# Reshaping a minibinder against a DUF2520 domain-containing protein

We begin with a helical minibinder of 89 residues, which the modelling could not seat on its target with any certainty. That target was a DUF2520 domain-containing protein, or possibly one domain of it.

Here is the target: MTGSGLKIGIIGAGKAGTALAMGLSRAGYTVAAVASRSPASAYKLADRLPSAIAFDKPQGICEAADVVFIAVPDAAIAGTAAALTARPGMMACHVSAATPLDALEPLRVQGAITGVFHPLQAIGSRAEAEILPGITFAIEAEEPLKALLRQMASRLGGRSVELSGADRVLYHASAVMASNYLVTLVALASGLWLGFANREQAARALVPLIRGTLDNIENIGIPECLTGPIARGDTATIKLHLEALVENAPQTLDIYRELGLETIPIAAAKGGIDEGQATELRALLEKRL

And here is the starting binder: MSEAQKLYAELKKLVAEARANNLASDPKVQQQVIDILKKMEEHPEQFPDLNADEVAEVLFSFQDAAKNISQKALKQQHKVIALMPDDDD

Every structure and binding effect you will meet, however believable, was computed rather than measured. Each variant made one swap in the best design so far, which I'll call the current lead, and was compared with it.

## Methionine in place of Gln71

We start in the binder's fifth helix, with methionine in place of Gln71. Without a reliable pose, the glutamine had no contacts I could point to. After this swap, the binder was predicted to bind more tightly. Met71 lay against the target's Ile53, and a flexible, nonpolar side chain probably suited that greasy surface better than an amide did. This variant became the current lead.

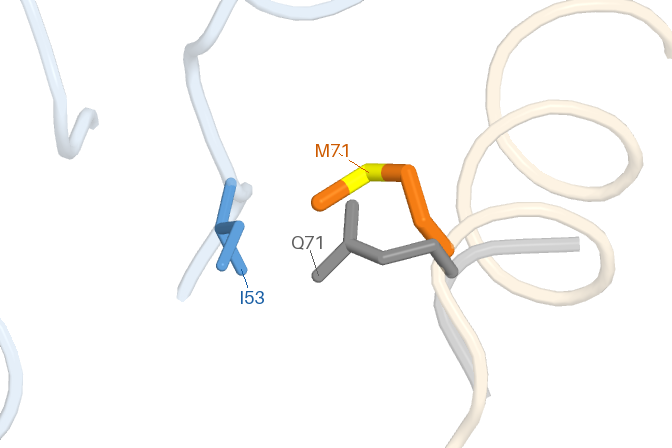
Methionine in place of Gln71 near Ile53, with the old side chain gray, the new one orange and the target's residues blue. Throughout, dashed lines are the polar contacts of just the one model drawn; the text counts only contacts that most of the models share.

## Asparagine in place of Asp64

In the fourth helix came asparagine in place of Asp64, whose negative charge sat close to that of the target's Asp56. What this variant did to predicted binding was improve it greatly. Asn64 hydrogen-bonded to Asp56, so an amide of nearly the same shape seems to have turned repulsion into attraction. The binder's Gln77 stopped packing against the target's Tyr43, but the variant still took the lead, carrying Met71 with it.

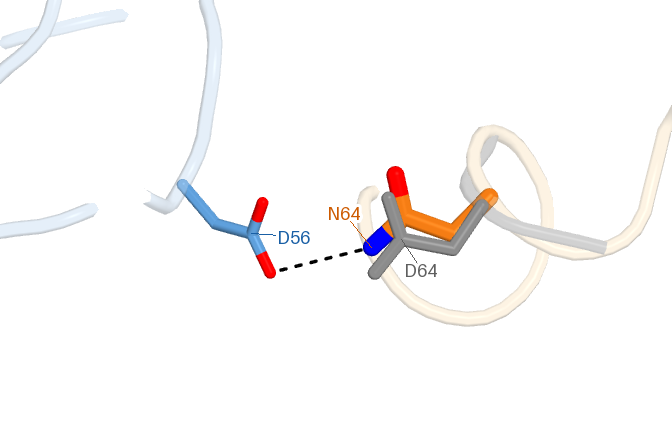
Asparagine in place of Asp64, beside the target's Asp56.

## Arginine in place of Lys75

Next came arginine in place of Lys75, a fifth-helix residue that only grazed the target's Pro50. Following this swap, modelled binding was essentially unaltered. Arginine grazed Pro50 too, and trading one long, positive side chain for another at the rim presumably mattered little. Lysine stayed.

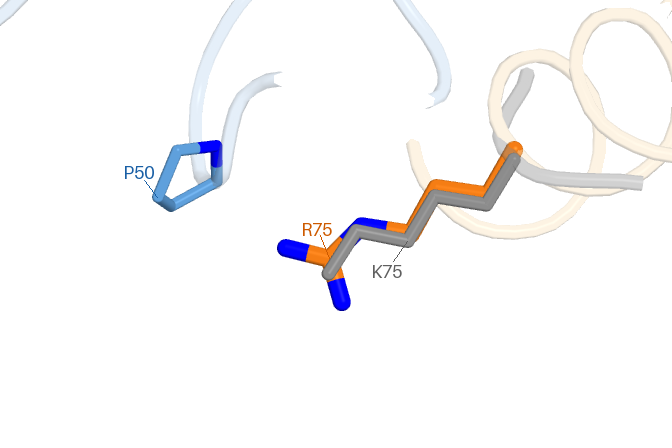
Arginine in place of Lys75, near the target's Pro50.

## Proline in place of Leu74

One residue back came proline in place of Leu74, which rested on the target's Ile53. After this swap, the binder was expected to bind far more loosely, and it no longer had a dependable pose. Proline lacks the backbone NH that a helix uses for hydrogen bonding, so it may have distorted the helix while removing a nonpolar contact. The lead kept its leucine.

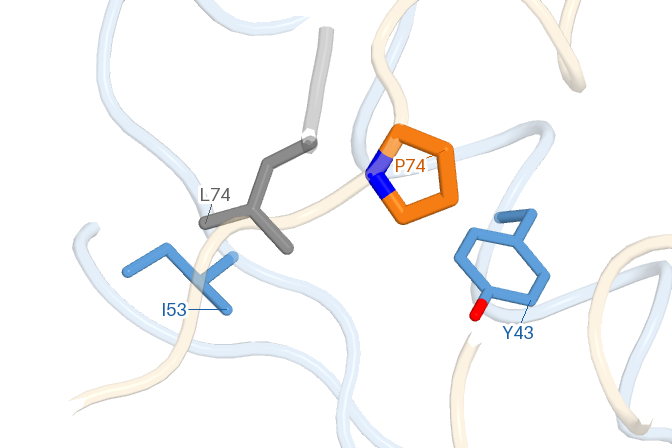
Proline in place of Leu74, laid onto the earlier design's pose, with the target's Tyr43 and Ile53.

## Tyrosine in place of Ala82

Farther along that helix came tyrosine in place of Ala82, which sat against the target's Asp47. The effect on predicted binding was to reduce it sharply. The variant could not be placed reliably, and my guess is that the ring needed more room than the methyl group had occupied. Alanine remained.

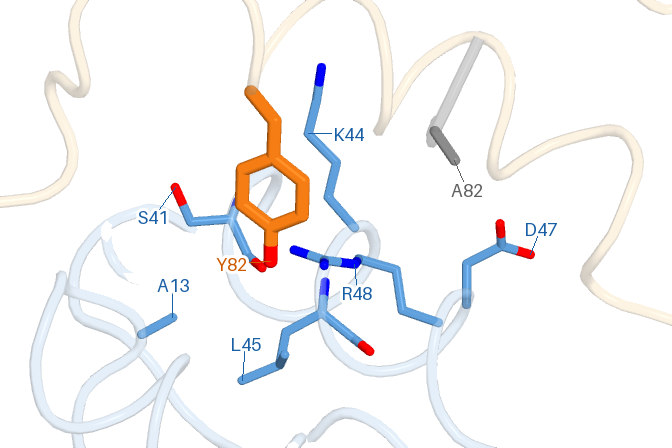
Tyrosine in place of Ala82, laid onto the earlier design's pose, with target residues including Lys44, Asp47 and Arg48.

## Histidine in place of Glu57

Back in the fourth helix, we have histidine in place of Glu57, which leaned on the target's Pro39. Following this swap, computed binding was reduced. His57 made only glancing contact with Pro39, perhaps because its stiff ring could not lie along the proline as a flexible chain could. The lead was unchanged.

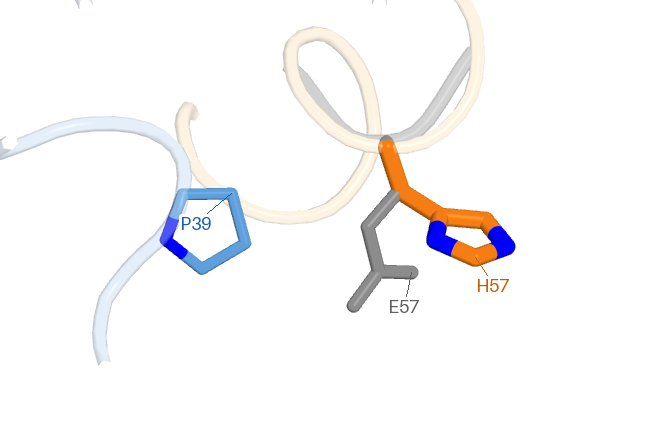
Histidine in place of Glu57, beside the target's Pro39.

## Valine in place of Ala56

Next door came valine in place of the binder's Ala56, which nestled among the target's Pro39, Ala40 and Tyr43. With valine there, the binder was predicted to bind much more weakly. No trustworthy pose emerged. Valine branches right beside the backbone, which probably crowded this snug spot and also suits a helix less well. Alanine stayed.

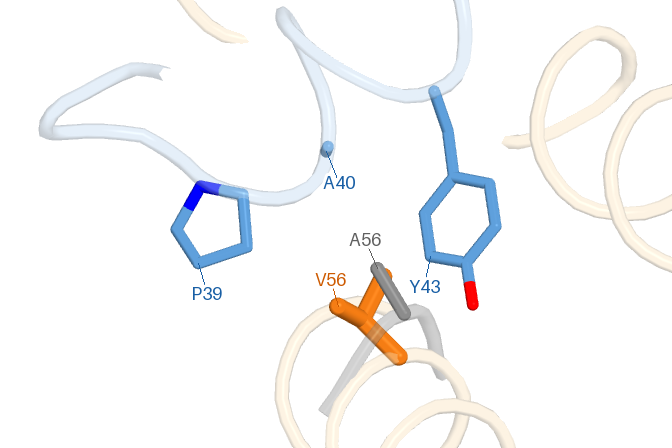
Valine in place of Ala56, with the target's Pro39, Ala40 and Tyr43.

## Tryptophan in place of Phe60

A turn along the helix came tryptophan in place of Phe60. The phenylalanine touched the target's Pro39, Tyr43, Ala54, Phe55 and Asp56, and its backbone hydrogen-bonded to Tyr43. What this variant did to expected binding was weaken it severely. Its position on the target became uncertain, which suggests that the larger double ring did not fit the space. It was not carried forward.

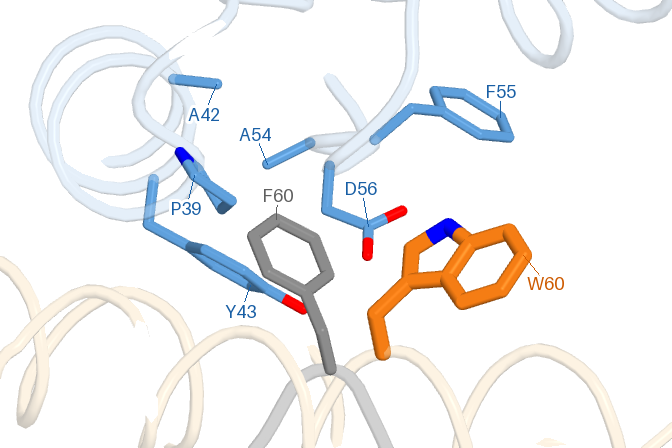
Tryptophan in place of Phe60, with target residues including Pro39, Tyr43 and Phe55.

## Proline in place of Asp53

Earlier in the fourth helix came proline in place of Asp53. The aspartate lay against the target's Pro39 and hydrogen-bonded to Ser38 and to the backbone of Ala40. Following this swap, predicted binding was greatly reduced, with no clear pose. Proline's side chain cannot make those hydrogen bonds, so the binder probably lost an anchor at the start of a target helix. Aspartate was retained.

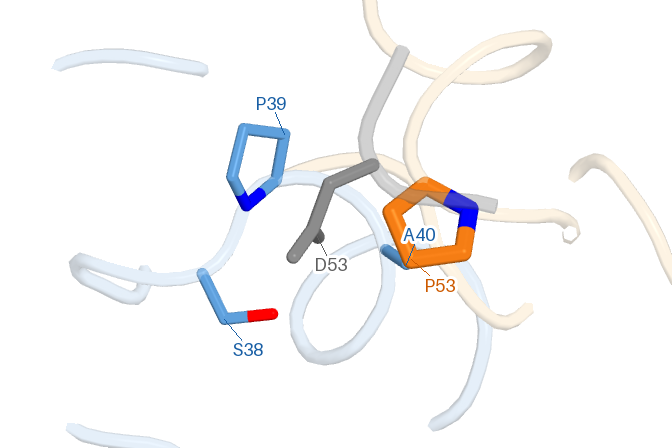
Proline in place of Asp53, laid onto the earlier design's pose, with the target's Ser38, Pro39 and Ala40.

## Glutamine in place of Glu57

We return to the fourth helix's contact with the target's Pro39, with glutamine in place of Glu57. After this swap, the binder was expected to bind about as before. Gln57 still rested on Pro39, suggesting that the side chain's shape counted for more than its negative charge. The lead kept glutamate.

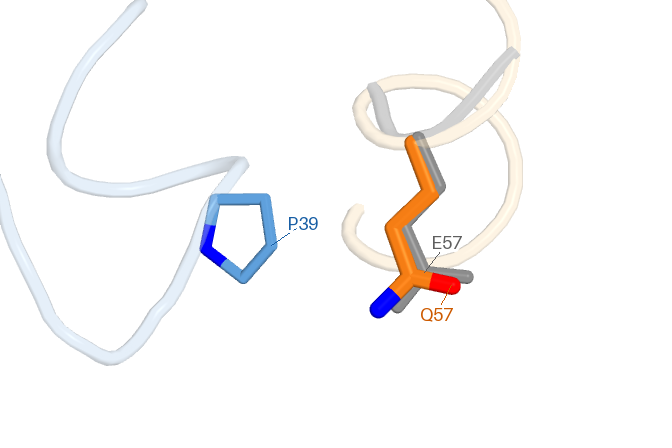
Glutamine in place of Glu57, beside the target's Pro39.

## Proline in place of Leu59

Then came proline in place of Leu59, which pressed on the target's Tyr43 from within the fourth helix. The predicted effect on binding was a steep drop, and the pose became unreliable. As at position 74, proline may have both removed a nonpolar contact and bent the helix, and we cannot separate the two. Leucine stayed.

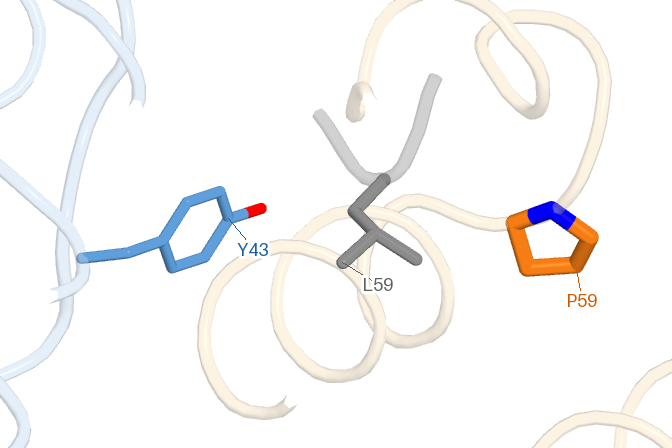
Proline in place of Leu59, laid onto the earlier design's pose, with the target's Tyr43.

## Arginine in place of Glu57

Now consider arginine in place of Glu57, reversing the charge that lay against the target's Pro39. Following this swap, modelled binding was much the same. Arg57 kept that contact. Negative, neutral and positive chains had all served where histidine fell short, so length and flexibility seemed to be what mattered. The lead did not change.

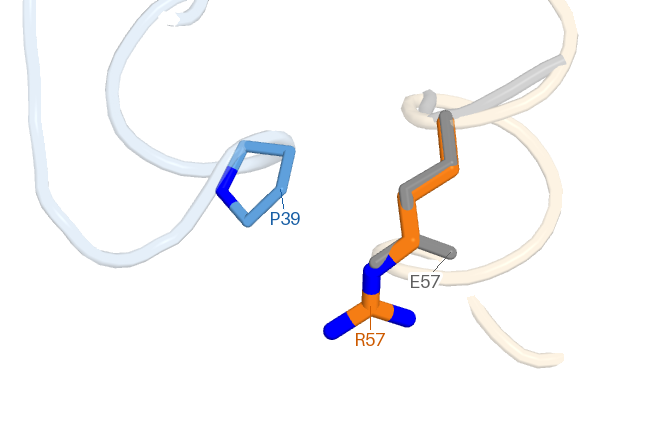
Arginine in place of Glu57, beside the target's Pro39.

## Phenylalanine in place of Gln77

In the fifth helix came phenylalanine in place of Gln77, which in the current lead hydrogen-bonded to the target's Tyr43. After this swap, the binder was predicted to bind more tightly. Phe77 gave up the hydrogen bond and packed against the tyrosine. Covering an aromatic ring was apparently worth more than a polar bond that water could also supply. This became the current lead, with Met71 and Asn64 retained.

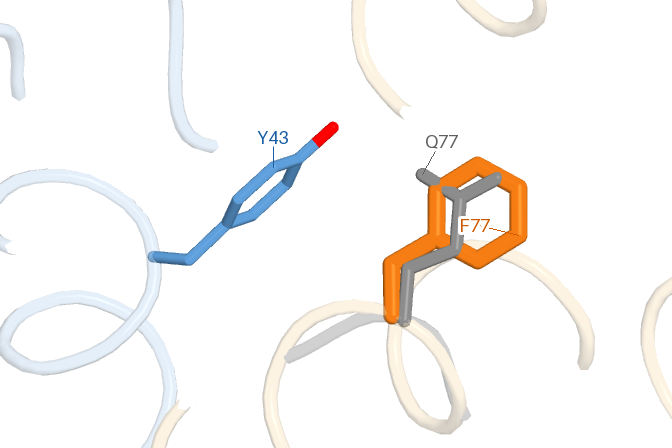
Phenylalanine in place of Gln77, beside the target's Tyr43.

## Alanine in place of Phe60

Next was alanine in place of Phe60, whose ring spanned the target's Pro39, Tyr43 and Ala54 through Asp56. What this variant did to computed binding was reduce it. Ala60 kept Pro39, Asp56 and the backbone bond to Tyr43, but no longer packed against Tyr43, Ala54 or Phe55. The binder's Asp53 also lost its hold on Ser38, Pro39 and Ala40, so the ring may have helped seat the whole helix. Phenylalanine stayed.

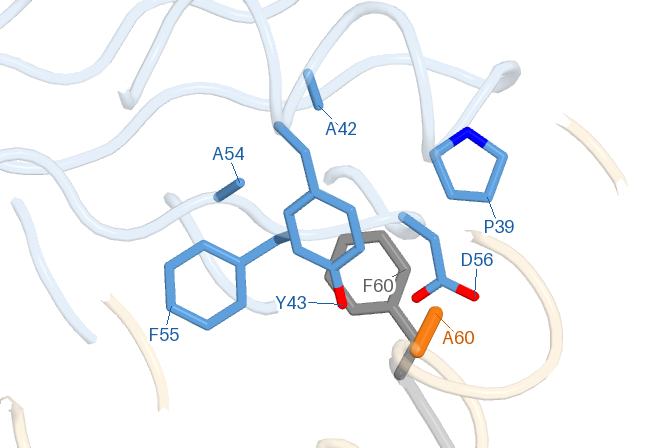
Alanine in place of Phe60, with target residues including Pro39, Tyr43 and Asp56.

## Glutamate in place of Ile81

Late in the fifth helix came glutamate in place of Ile81, which fitted against the target's Ala40, Tyr43 and Lys44. Following this swap, expected binding was sharply reduced, and no convincing pose remained. You might have hoped for a salt bridge with Lys44, but pushing a charge into a packed, largely nonpolar contact probably cost too much. Isoleucine was kept.

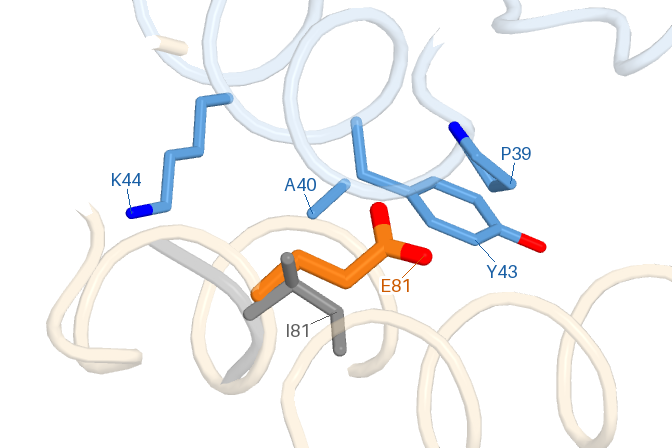
Glutamate in place of Ile81, laid onto the earlier design's pose, with the target's Pro39, Ala40, Tyr43 and Lys44.

## Asparagine in place of Phe60

Then came asparagine in place of Phe60, the ring lying between the target's Pro39, Tyr43 and Ala54 through Asp56. After this swap, the binder was predicted to bind far more loosely. Asn60 kept the contacts alanine had kept and added a hydrogen bond to Asp56, while the binder's Asp53 again came away. That new bond apparently could not make up for the missing ring, and the lead stood.

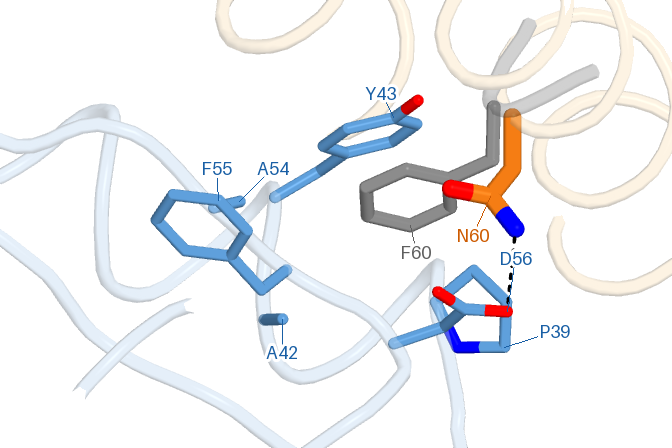
Asparagine in place of Phe60, with target residues including Pro39, Tyr43 and Asp56.

## Valine in place of Phe60

At the same position came valine in place of Phe60, again replacing the ring that reached from the target's Pro39 and Tyr43 across to Phe55. The effect on predicted binding was a large loss. Val60 held only the contacts alanine had held, and the binder's Asp53 lost Pro39 and Ala40, though it kept Ser38. Being nonpolar was seemingly not enough without phenylalanine's shape. The contacts do not explain why valine and asparagine fared worse than alanine. This swap was left behind.

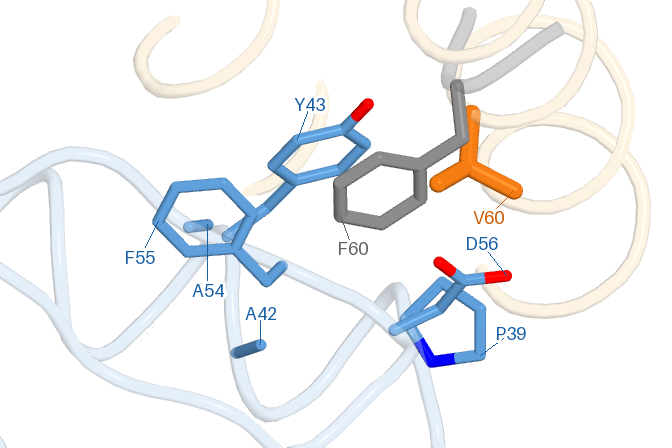
Valine in place of Phe60, with target residues including Pro39, Tyr43 and Asp56.

## Met71, Asn64 and Phe77 together

The best design overall carried methionine in place of Gln71, asparagine in place of Asp64 and phenylalanine in place of Gln77. It was predicted to bind far better than the start, and its modelled interface was well defined.

Here is its sequence: MSEAQKLYAELKKLVAEARANNLASDPKVQQQVIDILKKMEEHPEQFPDLNADEVAEVLFSFQNAAKNISMKALKQFHKVIALMPDDDD

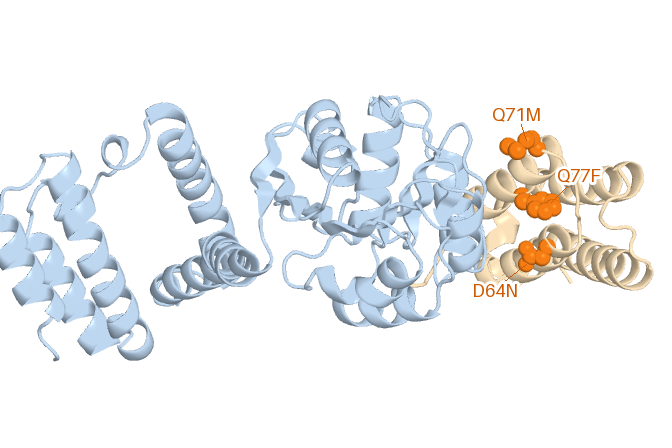
The whole final complex, with the target pale blue, the binder pale orange and the side chains that differ from the start as orange spheres.

So what did this target want? The predictions favored two unbroken binder helices gathered around the target's Tyr43, with nonpolar cover from Leu59, Phe60, Phe77 and Ile81, and with Met71 and Leu74 on the target's Ile53. Fit mattered closely: phenylalanine beat every replacement tried at binder position 60, and small alanines were preferred at 56 and 82. Position 57 accepted long, flexible chains of any charge, and position 75 took either lysine or arginine.

Among the polar contacts, the predictions favored the binder's Asp53 bonding to Ser38 and the Ala40 backbone, and a neutral amide at 64 facing the target's Asp56. The binder's Gln63, His78, Met84 and Asp86 also made contacts, the last a salt bridge with the target's Lys44, but were never varied. What the predictions would have you avoid is proline in the contact helices, extra bulk in snug spots, a charge at position 81, and an acid facing the target's Asp56.